Redesigning a minibinder for the ATP synthase epsilon chain

The target was the epsilon chain of ATP synthase from Thermotoga petrophila. Its site was a largely hydrophobic face of beta strands, bordered by loops, charged side chains and a helix.

Target sequence: MKVKIVTPYGIVYDRESDFISFRTVEGSMGILPRRAPIVTQLSVCDVKIKSGDDEYHLKVAGGFLLCDGKDVIIITEEAGREEDISPDRFMEARERVERVRRFFQSSL

The starting binder, a helical protein of 77 residues: SRELFSAFISLLEDYLEGKEGLEGVSPKKLKEVVKTFVEEYSKEKSSDEIFEAISKKTGVNIKFLKKLFEEKEKALN

Structure prediction before any mutation:
Amino acid sequence: MKVKIVTPYGIVYDRESDFISFRTVEGSMGILPRRAPIVTQLSVCDVKIKSGDDEYHLKVAGGFLLCDGKDVIIITEEAGREEDISPDRFMEARERVERVRRFFQSSL
Amino acid sequence: SRELFSAFISLLEDYLEGKEGLEGVSPKKLKEVVKTFVEEYSKEKSSDEIFEAISKKTGVNIKFLKKLFEEKEKALN
């Protein structure tokens, strides 16, 4: 199962992986290889990815997750290891997502 | 650009919420749209080149996508 995490600044994760866990707007879930296809919106969450004996812990500033049954792609404004992320950029990305969400709600 | 990326994410969020935009696009075709966007964006293609590639590979209306991008970019400012 190939997992790829894409940001406006480049790809921050691109490895063959055995498991990924994350939080959607509807709750926490995980993906194992050969799962049925899913398309979902991510919250601002921690993402855990296992690849063999290695374990990766990343933070993701919302976005979109697509699984086609073989590969997982995450598209997000900001992602990275907790020690490497900028709190200001992460908060800025969260605020942008929330501003867009409020705009569409107020247009009703 | 970063603005293009943000507008695309917003469009995908609207799709999941059943809002106008990619209305009526099947999940399979949406997968092709997303993969095409990611591929072309990583090659640093222009917005017009990205929209054209999406239209050619998926049949999704490029003019509609450009209109939505402009509206979402304006709303983010």

Every structure and outcome here was predicted by computer, and none was tested experimentally. Each candidate was built from, and compared with, the best design so far, the incumbent. Residues belong to the binder unless identified as the target's.

1. V34Y/K72M underperformed badly in silico. V34, on helix 2, had rested against target L66 and I75, and K72 against target F104. The candidate could not be placed reliably on the target, so neither mutation could be singled out.

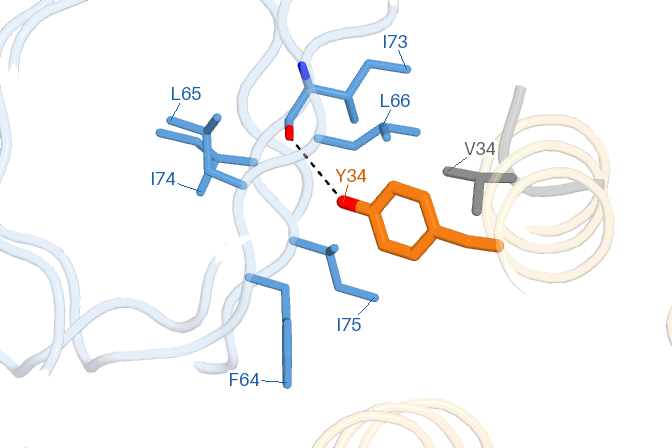
V34Y beside target F64, L66, I73 and I75, with the old side chain gray, the new one orange and target residues blue. The close-ups each come from a single predicted structure, whose polar contacts are dashed; only those that persist from model to model count as bonds in the text.

2. I9L/Y41V was predicted to be harmful. Leucine, on helix 1, kept target I75 and E77 while trading T76 for F64. Y41 had leaned on target P8, whereas valine found no steady partner, which may explain the cost.

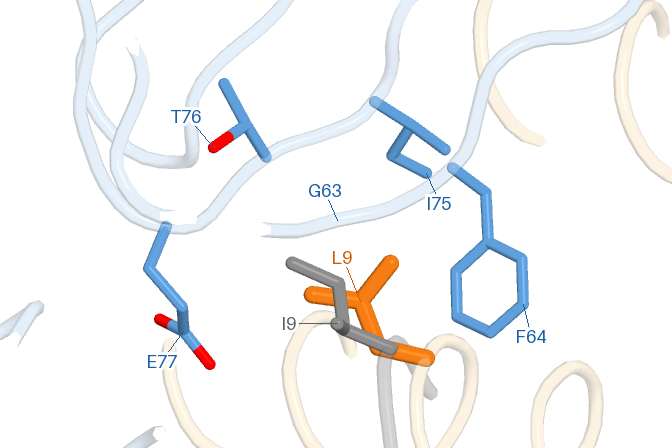
I9L with target F64, I75, T76 and E77.

3. For V34N/V38I, the predicted effect was strongly negative. The two valines had covered target V6, L66 and I75. A polar amide plausibly suited that greasy surface poorly, but no dependable arrangement emerged to show it.

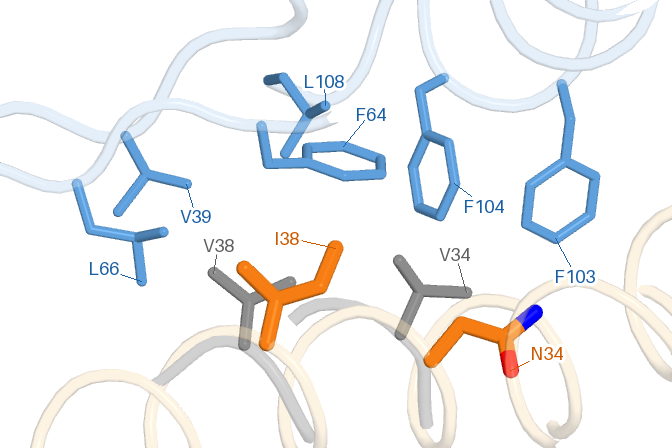
V34N/V38I, with the old binder laid onto the new pose, near target V39, F64, L66 and F104.

4. L11A/E71K was predicted to be harmless, and the incumbent stayed. Neither position held a steady target contact before or after, although the binder shifted on the site.

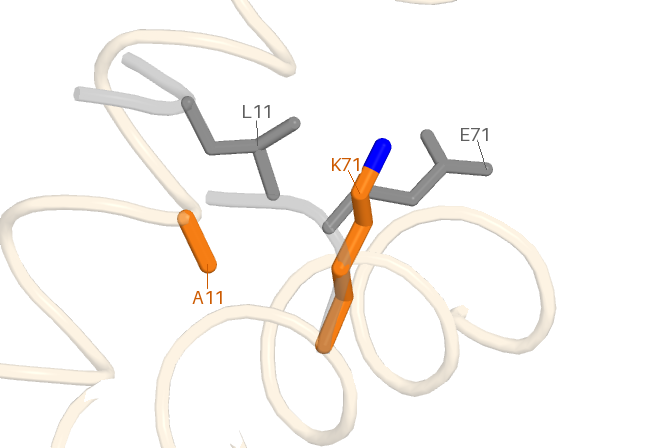
L11A/E71K, with no target residue close enough to draw.

5. E13H/V38M came out about level in silico and was not kept. Histidine still met target Q41, and methionine still covered target V6 and I75, suggesting that position 38 could accommodate a longer, flexible hydrophobic chain.

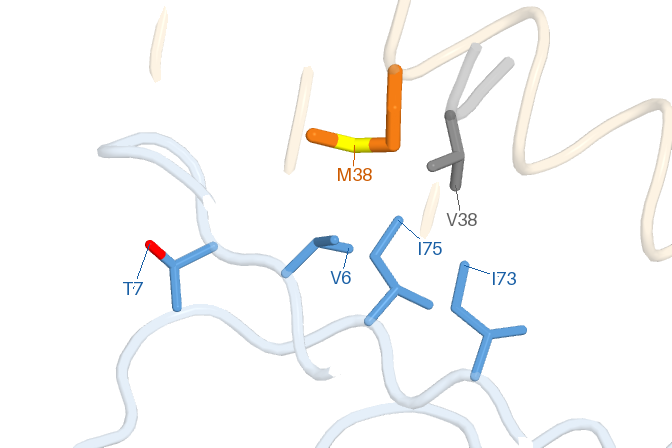
V38M among target V6, T7, I73 and I75.

6. The predicted effect of L16F/K19M was neutral, leaving the incumbent in place. Phenylalanine retained leucine's contacts with target V39, T40 and F64 but lost Q41. Loop position 19, previously free of the target, only grazed its R101 and Q105.

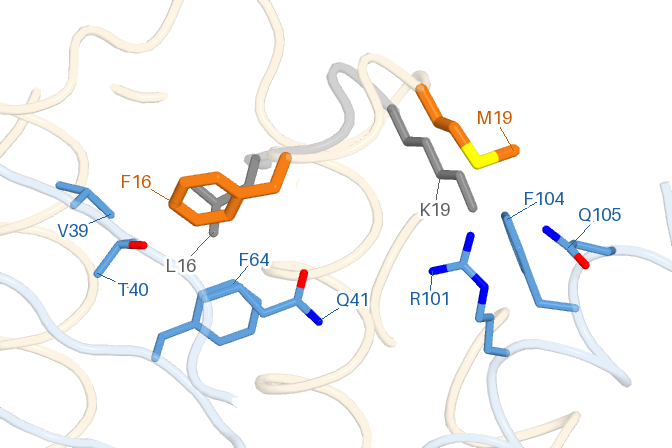
L16F/K19M near target V39, T40, Q41, F64, R101 and Q105.

7. R2Y/E13H was predicted to destabilize the complex. R2 had hydrogen-bonded to target Y9; tyrosine instead touched target P8 and bonded to R89. H13 added a hydrogen bond to target Q41. Since E13H had been tolerated in candidate 5, suspicion fell on R2Y.

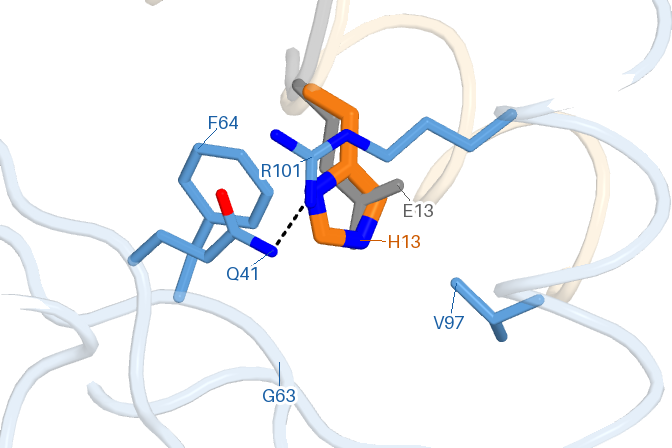
E13H with target Q41, F64, V97 and R101.

8. F5M/L16Y made little difference in silico and was set aside. Methionine stayed against target V6, T7 and P8 but lost I75, while tyrosine kept target V39 and F64 but lost T40 and Q41. New contacts elsewhere may have compensated.

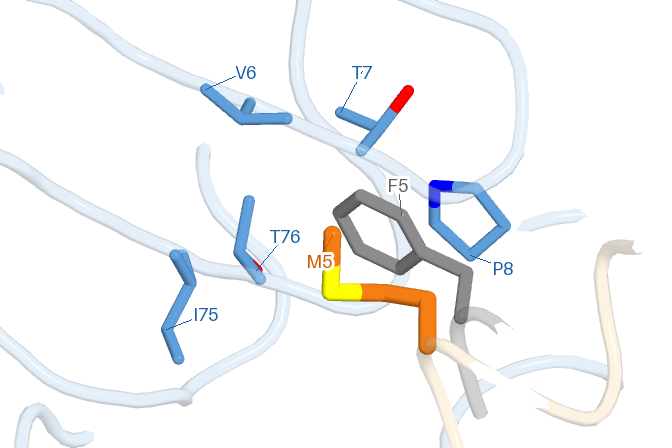
F5M beside target V6, T7, P8 and I75.

9. S6R/I9L outperformed the starting design in silico and became the incumbent. Serine's hydrogen bond to target E77 gave way to a salt bridge, and the longer arginine also reached target P8 and hydrogen-bonded to Y9, despite the positive target R96 nearby. Leucine kept isoleucine's partners and added target G63. Charge pairing offered a likely explanation, although S6R was never tested alone.

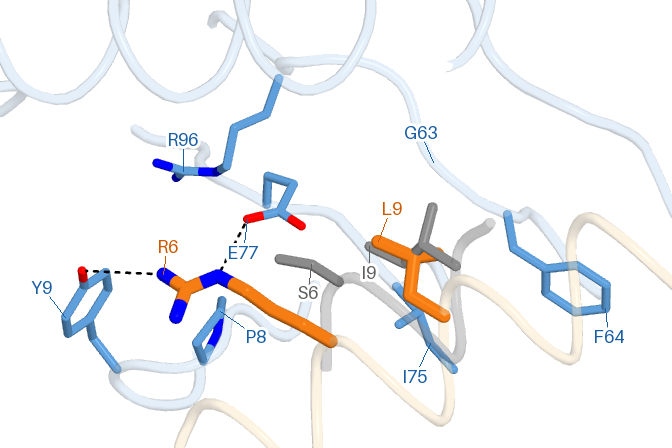
S6R/I9L with target P8, Y9, G63, I75, E77 and R96.

10. R2K/F5W was predicted to be slightly helpful and was carried forward. Lysine hydrogen-bonded to target Y9, while R6 lost that bond as the binder shifted. Tryptophan preserved phenylalanine's contacts with target V6, T7, P8 and I75 and added a hydrogen bond to the backbone of target T76. Its ring NH can donate such a bond, which phenylalanine's ring cannot.

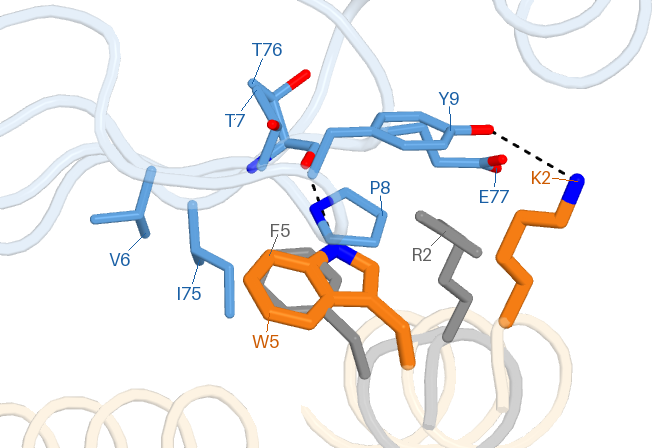
R2K/F5W against target V6, T7, P8, Y9, I75 and T76.

11. E44G/N77Q had a slightly positive predicted effect and joined the incumbent. Neither loop position steadily touched the target before or after, so the contacts did not explain the gain.

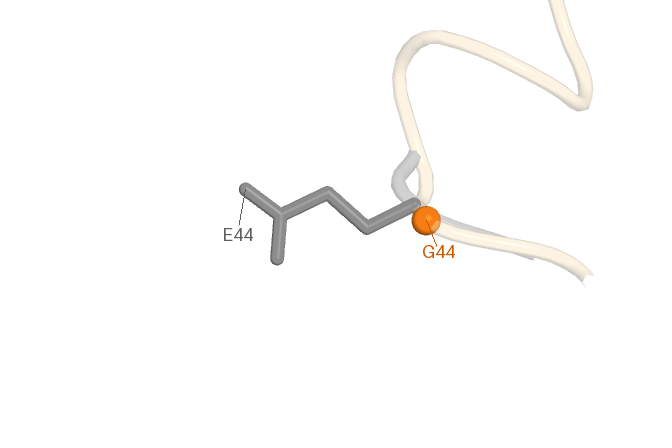
E44G, with no target residue within drawing distance.

12. L9Q/L12T was predicted to destabilize the complex severely. L9 had lain on target F64 and I75, whereas glutamine merely brushed target R96 and V97. Threonine still met target F64, but the binder moved and W5 lost its backbone hydrogen bond. Two polar residues were probably poor replacements for leucines on this hydrophobic patch.

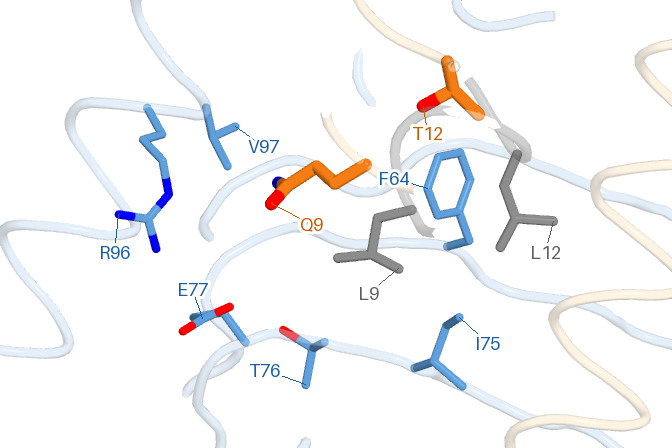
L9Q/L12T near target F64, I75, R96 and V97.

13. L9W/E13S underperformed by a wide margin in silico. Tryptophan kept target F64 but left I75 for G63, T76 and E77, and serine gave up glutamate's salt bridge to target R99. W5's backbone bond and R6's salt bridge also vanished, suggesting that the large ring crowded its neighbors.

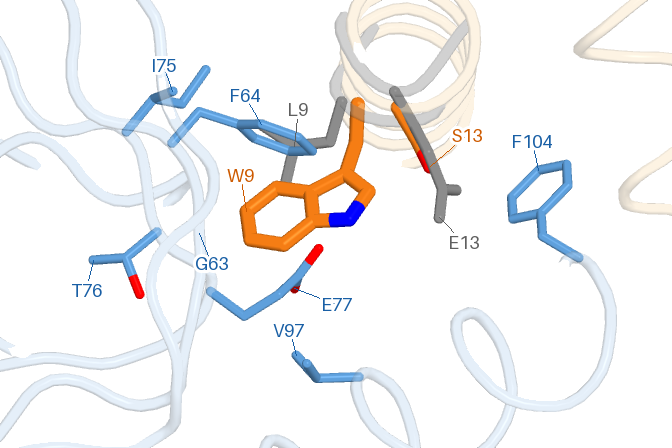
L9W/E13S with target G63, F64, T76, E77 and F104.

14. V34G/K63N slightly outperformed the incumbent in silico and replaced it. Valine had contacted target L66, I73 and I75; glycine only skimmed L66 and I75, and position 63 remained off the interface. V38 gained target I75, so helix 2 may have settled differently, but the cause remained uncertain.

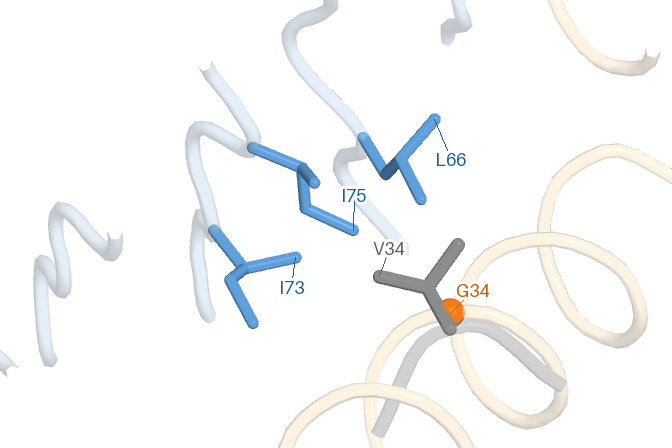
V34G facing target L66, I73 and I75.

15. The predicted effect of E17M/G34Y was negative. Methionine reached target V100 and F103, where glutamate had no steady partner, and tyrosine hydrogen-bonded to the backbone of target F64, L66 and I73. Yet the binder shifted, and Y15 and L16 both lost target V39. As perhaps in candidate 1, bulk at position 34 seemed to disturb the wider fit.

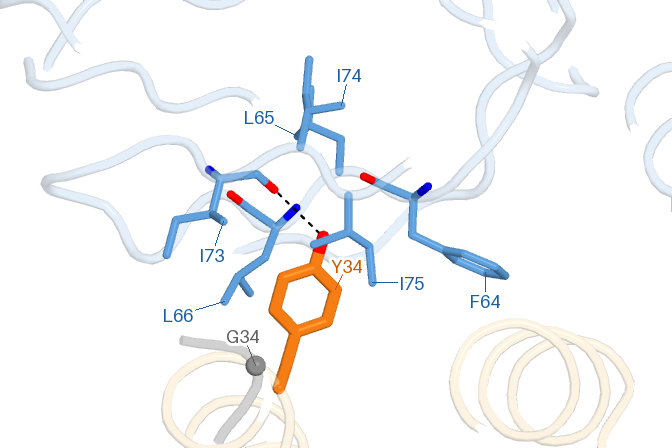
G34Y among target F64, L66, I73 and I75.

16. W5F/K31F was predicted to be harmless but was not adopted. Position 5 lost its hydrogen bond to target T76. F31 gave up the salt bridge to target D68, yet covered the same stretch from L66 to I73 and added V72. Extra packing may have offset the lost polar bonds.

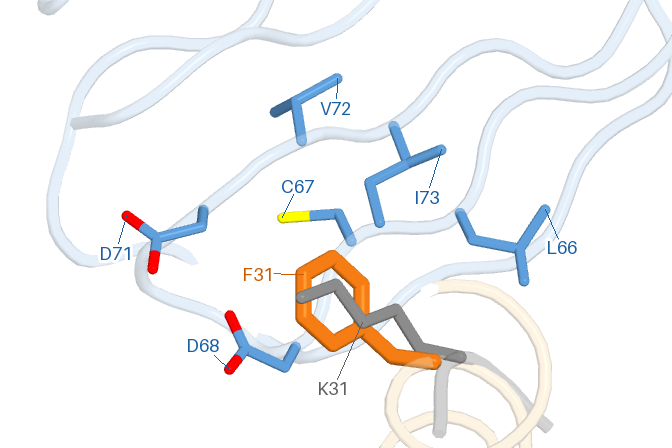
K31F along target L66, C67, D68, D71, V72 and I73.

17. With F8L/V60I, the predicted effect was negligible, and the incumbent stood. Leucine settled against target I75, which phenylalanine had scarcely reached, while loop position 60 still made no steady target contact.

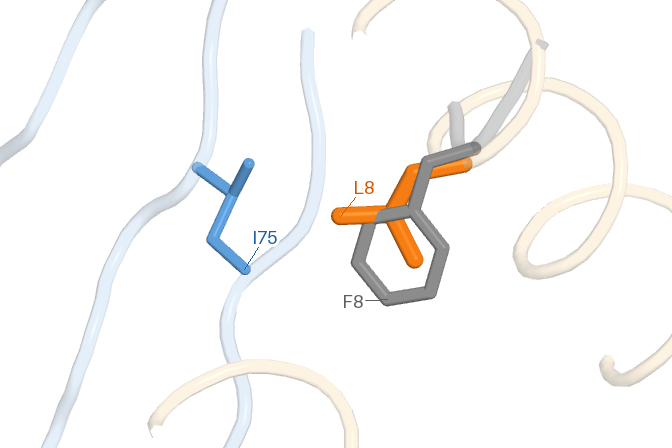
F8L next to target I75.

18. L12Y/K31H underperformed in silico. Tyrosine kept target F64 and added L66. Histidine lost target I73 and the D68 salt bridge, bonding instead to the backbone of target D71. Because candidate 16 had tolerated losing that bridge, reduced packing at 31 or extra bulk at 12 seemed likelier causes.

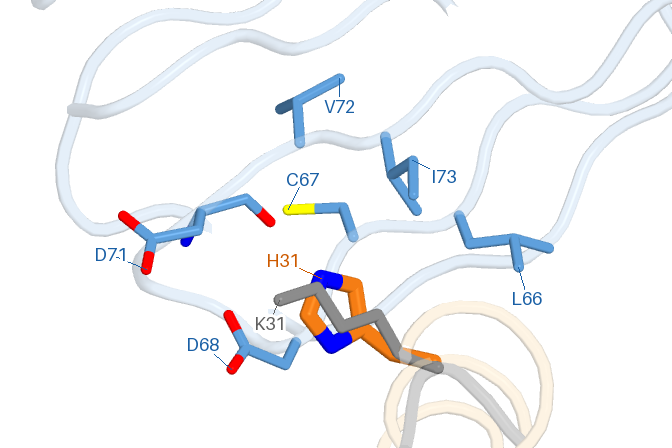
K31H beside target L66, C67, D68, D71 and I73.

The best design was candidate 14, which carried R2K/F5W/S6R/I9L/V34G/E44G/K63N/N77Q and far outperformed the start in silico.

Its sequence: SKELWRAFLSLLEDYLEGKEGLEGVSPKKLKEVGKTFVEEYSKGKSSDEIFEAISKKTGVNINFLKKLFEEKEKALQ

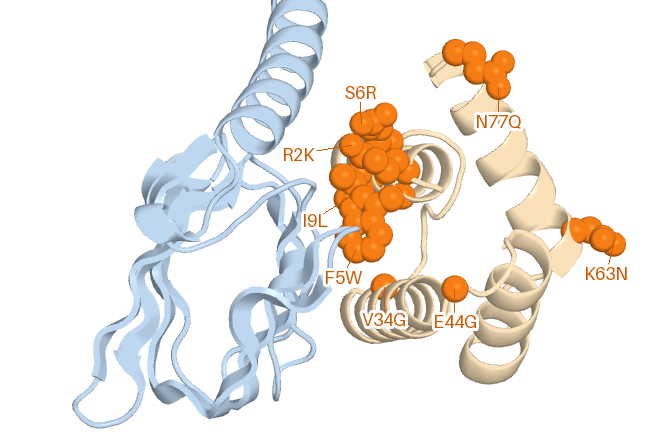
The final complex, with the target pale blue, the binder pale orange and side chains that differ from the start as orange spheres.

So what did this target want from a binder? The predictions favored hydrophobic cover for its strands, with polar partners at the rim. On helix 1, that meant leucines at 9 and 12 over target F64, and leucine or an aromatic ring at 16 against target V39. It meant a sizable hydrophobic residue at 5 beside target V6 and P8, with tryptophan's hydrogen bond apparently optional. At the rim, the favored design paired a basic residue at 2 with target Y9, and arginine at 6 with target E77.

On helix 2, the predictions favored lysine or phenylalanine at 31 along the target's L66 to I73 stretch, glycine or valine at 34, and a hydrophobic residue at 38, with Y41 retained against target P8. They argued against polar replacements at 9 and 12, tryptophan at 9, and tyrosine or asparagine at 34, with milder warnings about tyrosine at 2 or 12 and histidine at 31. Because the mutations came in pairs, each of these preferences remained an inference.